Interviewer: The target is the carrier domain of atrochrysone carboxylic acid synthase from Aspergillus fumigatus: STESPIVHRAMALIAAETAIELTELSDETAFSSIGVDSLLSLVLAEKFTAEFHLDFRSSLFLDCPTIGDLKAWLIDYC

The starting design is an 89-residue minibinder: GPEEVEAAMEELEALVVRLYREMKANPEFTRAERQEAAQLVVEAAEELADRGDEEKMRELIQLLRDVLEAGPTKERVEELQRKVRELVQ

The two are predicted to dock like this:
């Protein structure tokens, strides 16, 4: 894979929490379409914070409505 | 006032994440069951915050603290859900 290690790890965490196969998390996938609601946004932000040792907030999933948006954000800020 | 509502909401969000995590660690809960219970609490917290009902938000905080302190079991989470539904009706 040519993906950054942080991106790959973030996708694995999302796959685990949503029960969506990692291979089905395409860049076009909207978080709303895979069940990332206000609850899972809070849960994922906590897991990202613990995993990457940065302060992740649930609003990230409003600012990054798709997988592709989140990947770009992670590459830029991490 | 609004500051107290915001502070209570932040505390409720933290407690909900902790509840979800502790239910995930307990094998008696399915994914659907823990999501249902935690989402019910999130929705209750949002409703009470919309109403500005600080007293009921503090009551919700205490309900969550009690379950977390004792450890979430099927019975305790079911009782929590009943109390949460009553609190917001």

What does the site look like?

Designer: It is mostly helical, with the target's hydrophobic L39, L42 and V43 bordered by charged E17, D37, E46 and K47. The binder faces it with its first two helices. Every structure and outcome here is a prediction, and none rests on a measurement.

Interviewer: How does Y20F, in the binder's first helix, fare?

Designer: It underperforms the starting design in silico by a wide margin. Y20 rests against the target's L39 and V43, whereas the phenylalanine variant cannot be placed reliably. Only the hydroxyl is removed, which suggests that this position needs a polar tip as well as a ring.

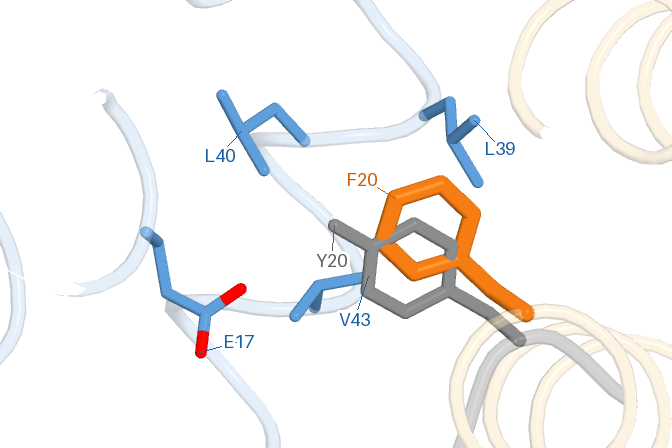
Y20F, with the old side chain in gray, the new one in orange and target residues E17, L39, L40 and V43 in blue. These views use one predicted model apiece and draw its polar contacts as dashes; only those that persist from model to model count as bonds in the text.

Interviewer: What about K24L, a turn further along?

Designer: This variant underperforms badly. K24 forms a salt bridge with the target's E17, though it also lies near the target's positive K47. With leucine, no dependable complex is predicted, so the salt bridge probably outweighs any repulsion.

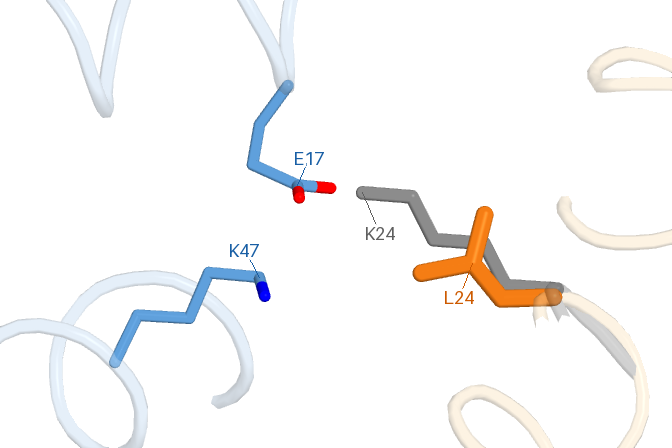
K24L laid onto the earlier design's pose, with target residues E17 and K47.

Interviewer: And P27A, in the loop that follows?

Designer: It performs about level with the parent sequence, meaning the best design so far, and is not kept. Neither proline nor alanine makes lasting contact with the target.

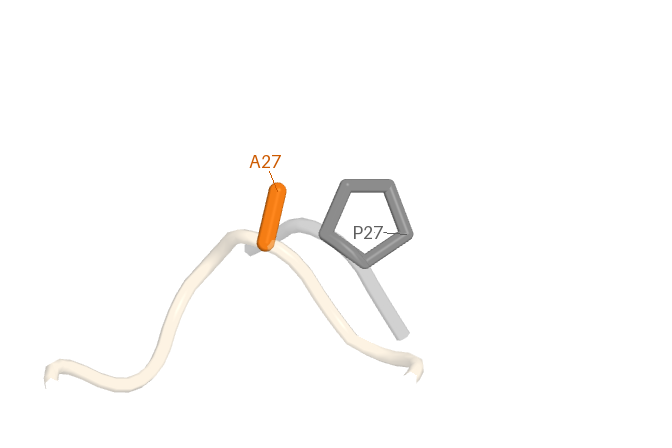
P27A, with no target residue close enough to be drawn.

Interviewer: Back in the first helix, what does E13A do?

Designer: It underperforms heavily. E13 lies against the target's L42, and with alanine the binder has no well-defined placement. Glutamate's methylene groups can cover a hydrophobic neighbour, and alanine may be too short to do so.

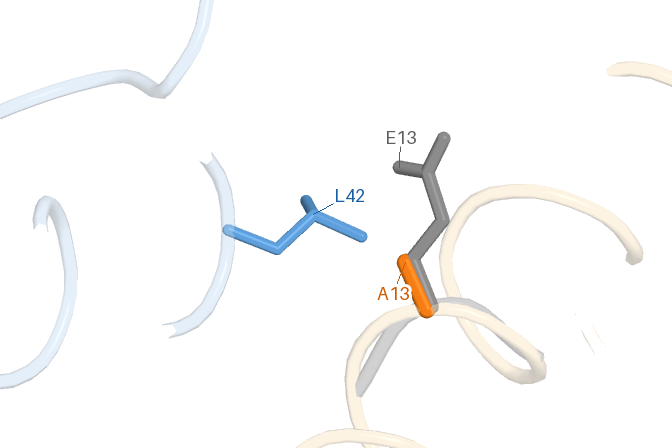
E13A laid onto the earlier design's pose, with target residue L42.

Interviewer: What if the substitution is E13R?

Designer: That also falls far below the parent sequence. No trustworthy arrangement replaces the one with glutamate against the target's L42. Arginine has methylene groups too, so length alone seems insufficient, and charge or shape may matter.

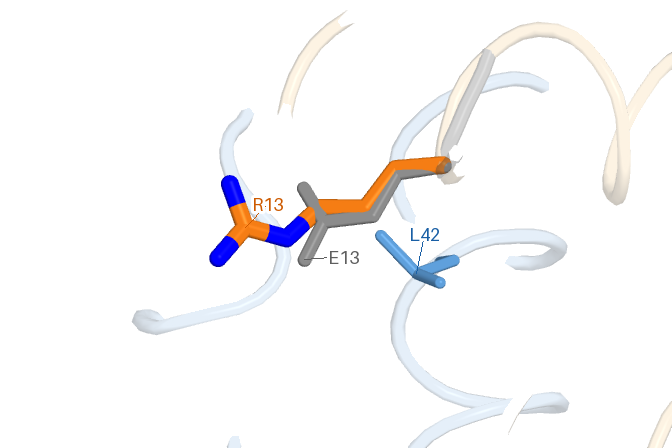
E13R laid onto the earlier design's pose, with target residue L42.

Interviewer: How does Q39Y, in the second helix, compare?

Designer: It underperforms sharply in silico, leaving the starting design as the parent sequence. The binder's Q39 leans on the target's L39, while the tyrosine variant finds no convincing position. The ring may fit poorly in this sequence, but the contacts do not show why.

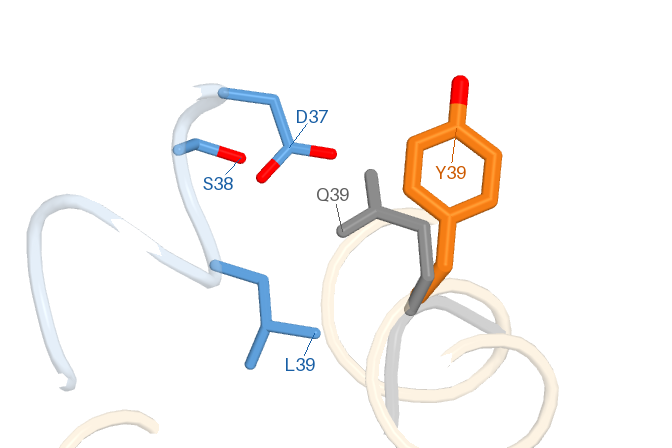
Q39Y laid onto the earlier design's pose, with target residues D37, S38 and L39.

Interviewer: What happens next door with A38G?

Designer: This variant outperforms the parent sequence and takes its place. Alanine sits against the target's L39, which glycine only grazes. Elsewhere, the binder's Y20 gains contact with the target's E17, and its Q39 with the target's D37. Glycine usually costs helix stability, but removing the methyl group may let neighbouring side chains settle closer to the target.

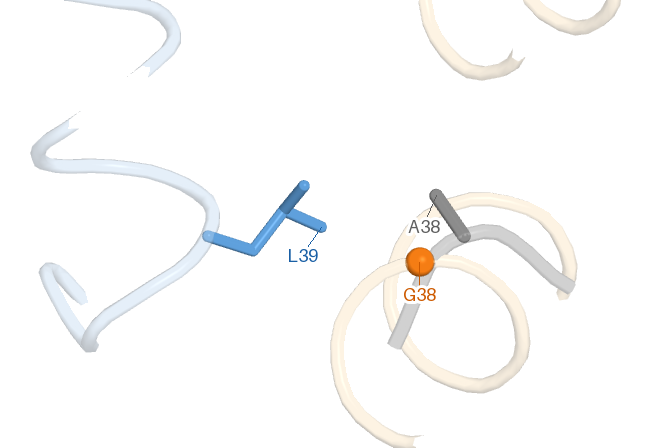
A38G, with target residue L39.

Interviewer: And Q89N, at the binder's C-terminus?

Designer: The prediction hardly moves, so glutamine stays. Neither amide has a steady partner on the target.

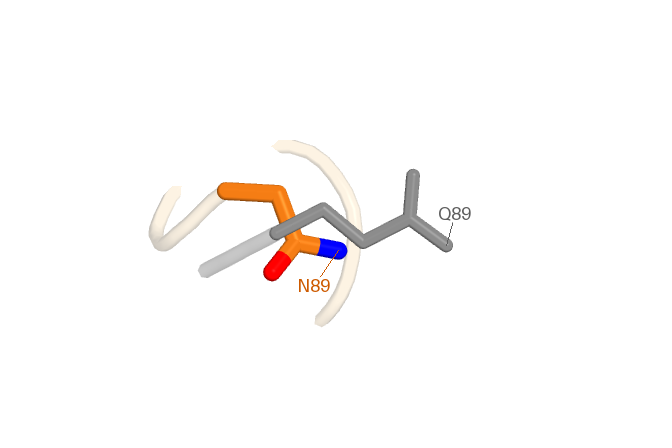
Q89N, with no target residue near enough to show.

Interviewer: What does M57L do in the third helix?

Designer: It roughly ties with the parent sequence and is set aside. One hydrophobic side chain replaces another, and neither engages the target consistently.

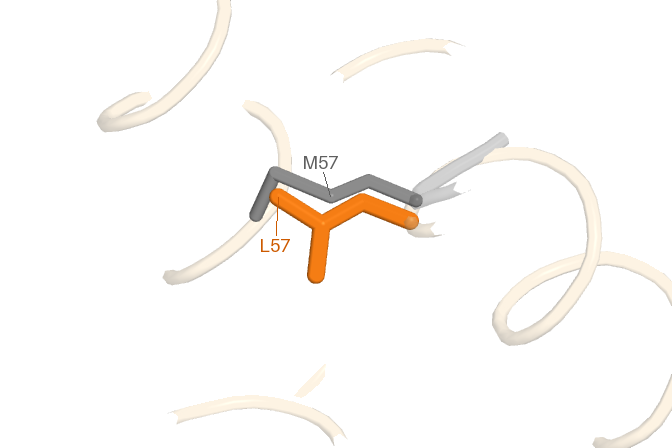
M57L, with no target residue within drawing range.

Interviewer: Returning to the second helix, how about Q39W?

Designer: It comes out about even and is not carried forward. In the current parent sequence, Q39 touches the target's D37 and L39 and hydrogen-bonds to that leucine's backbone. Tryptophan keeps only the D37 contact, while the binder's E43 gains a hydrogen bond to the target's S38, perhaps in compensation. Unlike the tyrosine variant, this one has G38, so the two rings cannot be compared directly.

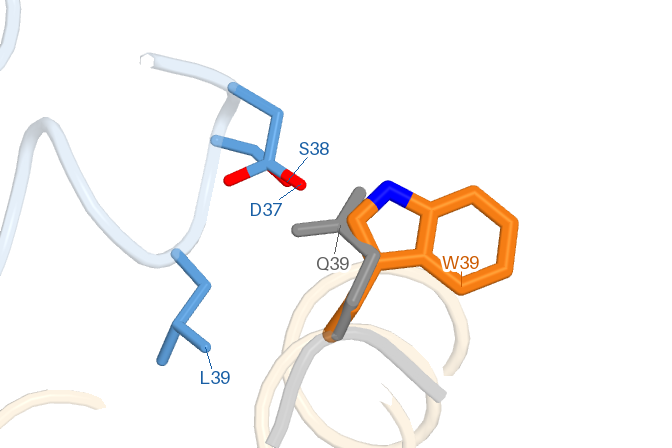
Q39W, with target residues D37, S38 and L39.

Interviewer: R21E reverses a charge in the first helix. What is the result?

Designer: It outperforms in silico and joins A38G in the parent sequence. Arginine forms a salt bridge with the target's E46, whereas glutamate pairs with the adjacent K47. A negative charge may suit this spot because the binder's K24 is also near that lysine, and glutamate could ease their repulsion.

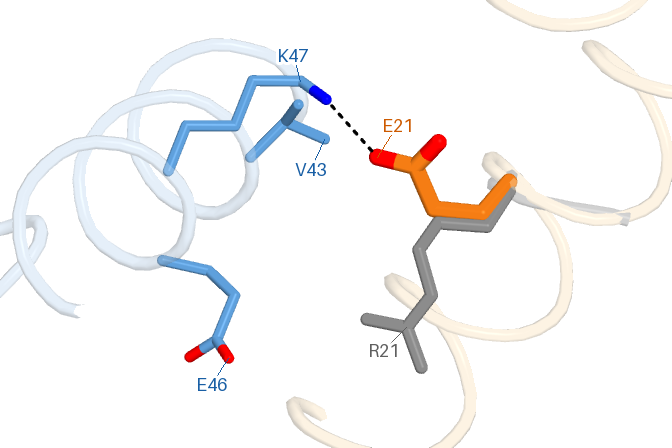
R21E, with target residues V43, E46 and K47.

Interviewer: How does M57L fare on this new parent sequence?

Designer: Again there is no real difference, and methionine remains. With either side chain, this third-helix position has no persistent contact with the target.

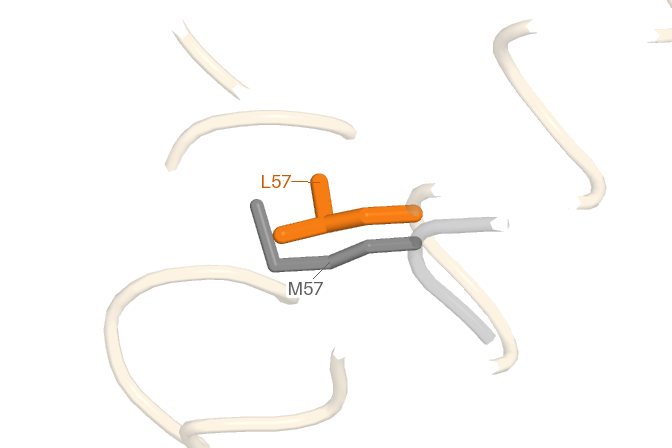
M57L, with no target residue close enough to appear.

Interviewer: What about R31K, in the second helix?

Designer: Lysine underperforms, so arginine stays. R31 hydrogen-bonds to the backbone of the target's E17 and rests on its A19, while lysine bonds to the backbone of its T18 instead. The binder's Q39 gains a hydrogen bond to the target's S38 but loses contact with D37, and the binder's Y20 loses the target's L40. Since the charge is unchanged, arginine's reach and broad guanidinium group probably matter.

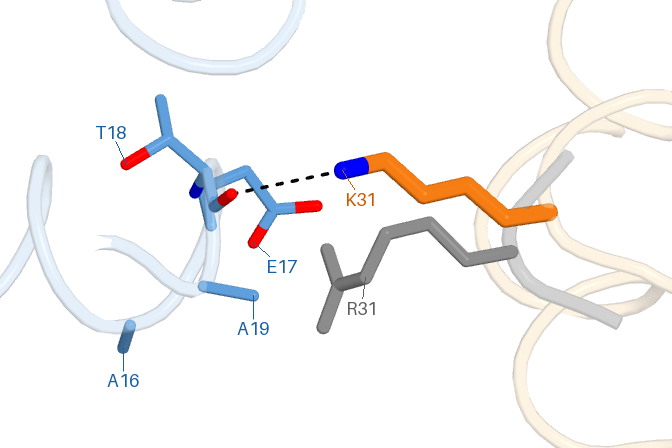
R31K, with target residues A16, E17, T18 and A19.

Interviewer: And G38F, further along that helix?

Designer: The variant underperforms by a long way. Glycine just brushes the target's L39, and with phenylalanine no reliable complex emerges. A large ring probably has no room where even alanine does less well than glycine.

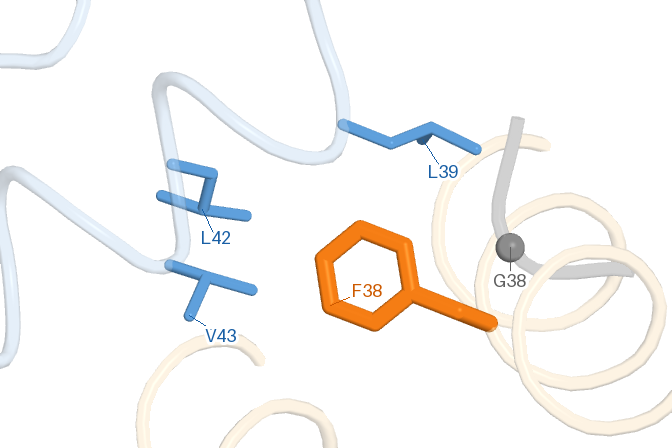
G38F, with target residues L39, L42 and V43.

Interviewer: What comes of V16A, in the first helix?

Designer: It outperforms the parent sequence and is kept. Valine and alanine both make only glancing contact with the target's L39, so the contact changes lie elsewhere. The binder's V17 shifts from the target's E46 to its V43, and R31 gains a hydrogen bond to the backbone of the target's A16. The binder's E21 also comes near the target's like-charged E46. The smaller side chain may permit an adjustment that helps on balance, though its own contacts do not explain the gain.

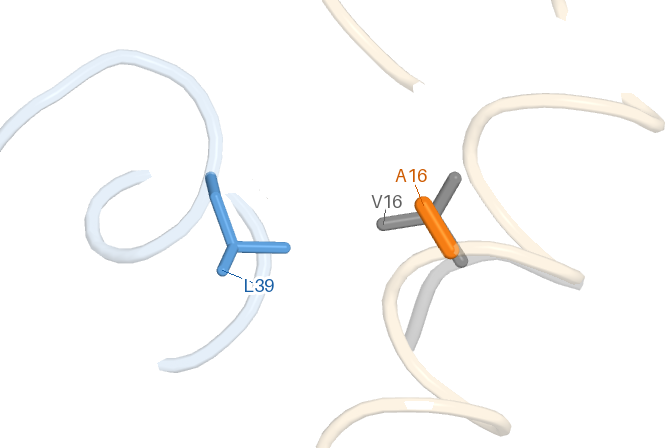
V16A, with target residue L39.

Interviewer: How does G38K do in the second helix?

Designer: It underperforms severely in silico and is dropped. Where glycine lightly meets the target's L39, lysine leaves the binder without a credible placement. Bulk is again the likely cause, perhaps made worse by a charge beside a hydrophobic residue.

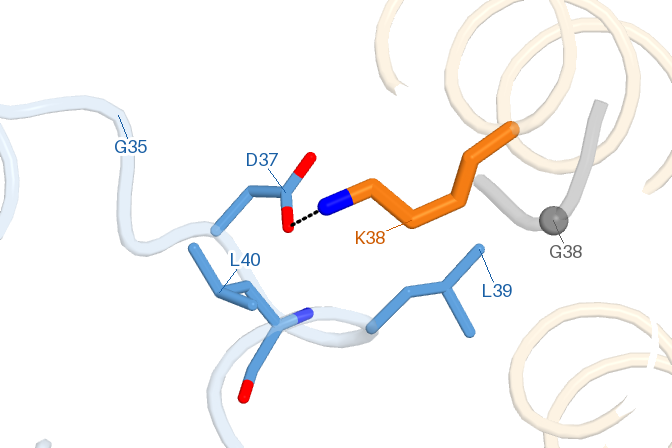
G38K, with target residues G35, D37, L39 and L40.

Interviewer: Which design ranks highest overall?

Designer: The one carrying V16A, R21E and A38G, which far outperforms the starting design in silico and has a confidently predicted interface.

Its sequence is: GPEEVEAAMEELEALAVRLYEEMKANPEFTRAERQEAGQLVVEAAEELADRGDEEKMRELIQLLRDVLEAGPTKERVEELQRKVRELVQ

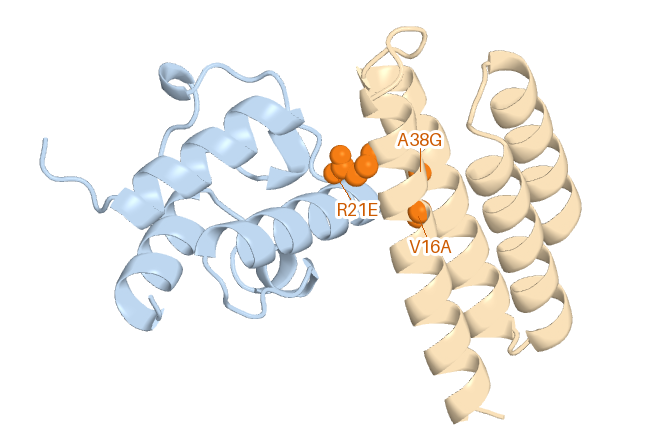
The whole final complex, with the target in pale blue, the binder in pale orange and the V16A, R21E and A38G substitutions as orange spheres.

Interviewer: So what does this target want from a binder?

Designer: The predictions favor close coverage of the target's hydrophobic L39, L40, L42 and V43, supplied here by the binder's E13, V17, Y20 and V42. Position 13 prefers glutamate to alanine or arginine. Position 20 prefers tyrosine, which in the final model hydrogen-bonds to the target's E17. Small residues do best at two positions beside the target's L39: glycine at 38 and alanine at 16.

Around that patch, they favor lysine at 24 for the target's E17, glutamate at 21 for its K47, and arginine at 31 for the backbone of its A16 and E17. The binder's Q35 and Q39 add hydrogen bonds along the target's stretch from G35 to L39, although no variant tests the binder's Q35, V17 or V42.

They argue against bulk at binder position 38, losing the hydroxyl at 20, leucine at 24 and lysine at 31. Aromatic rings at 39 bring no predicted gain, and the substitutions at 27, 57 and 89, outside the interface, make little difference.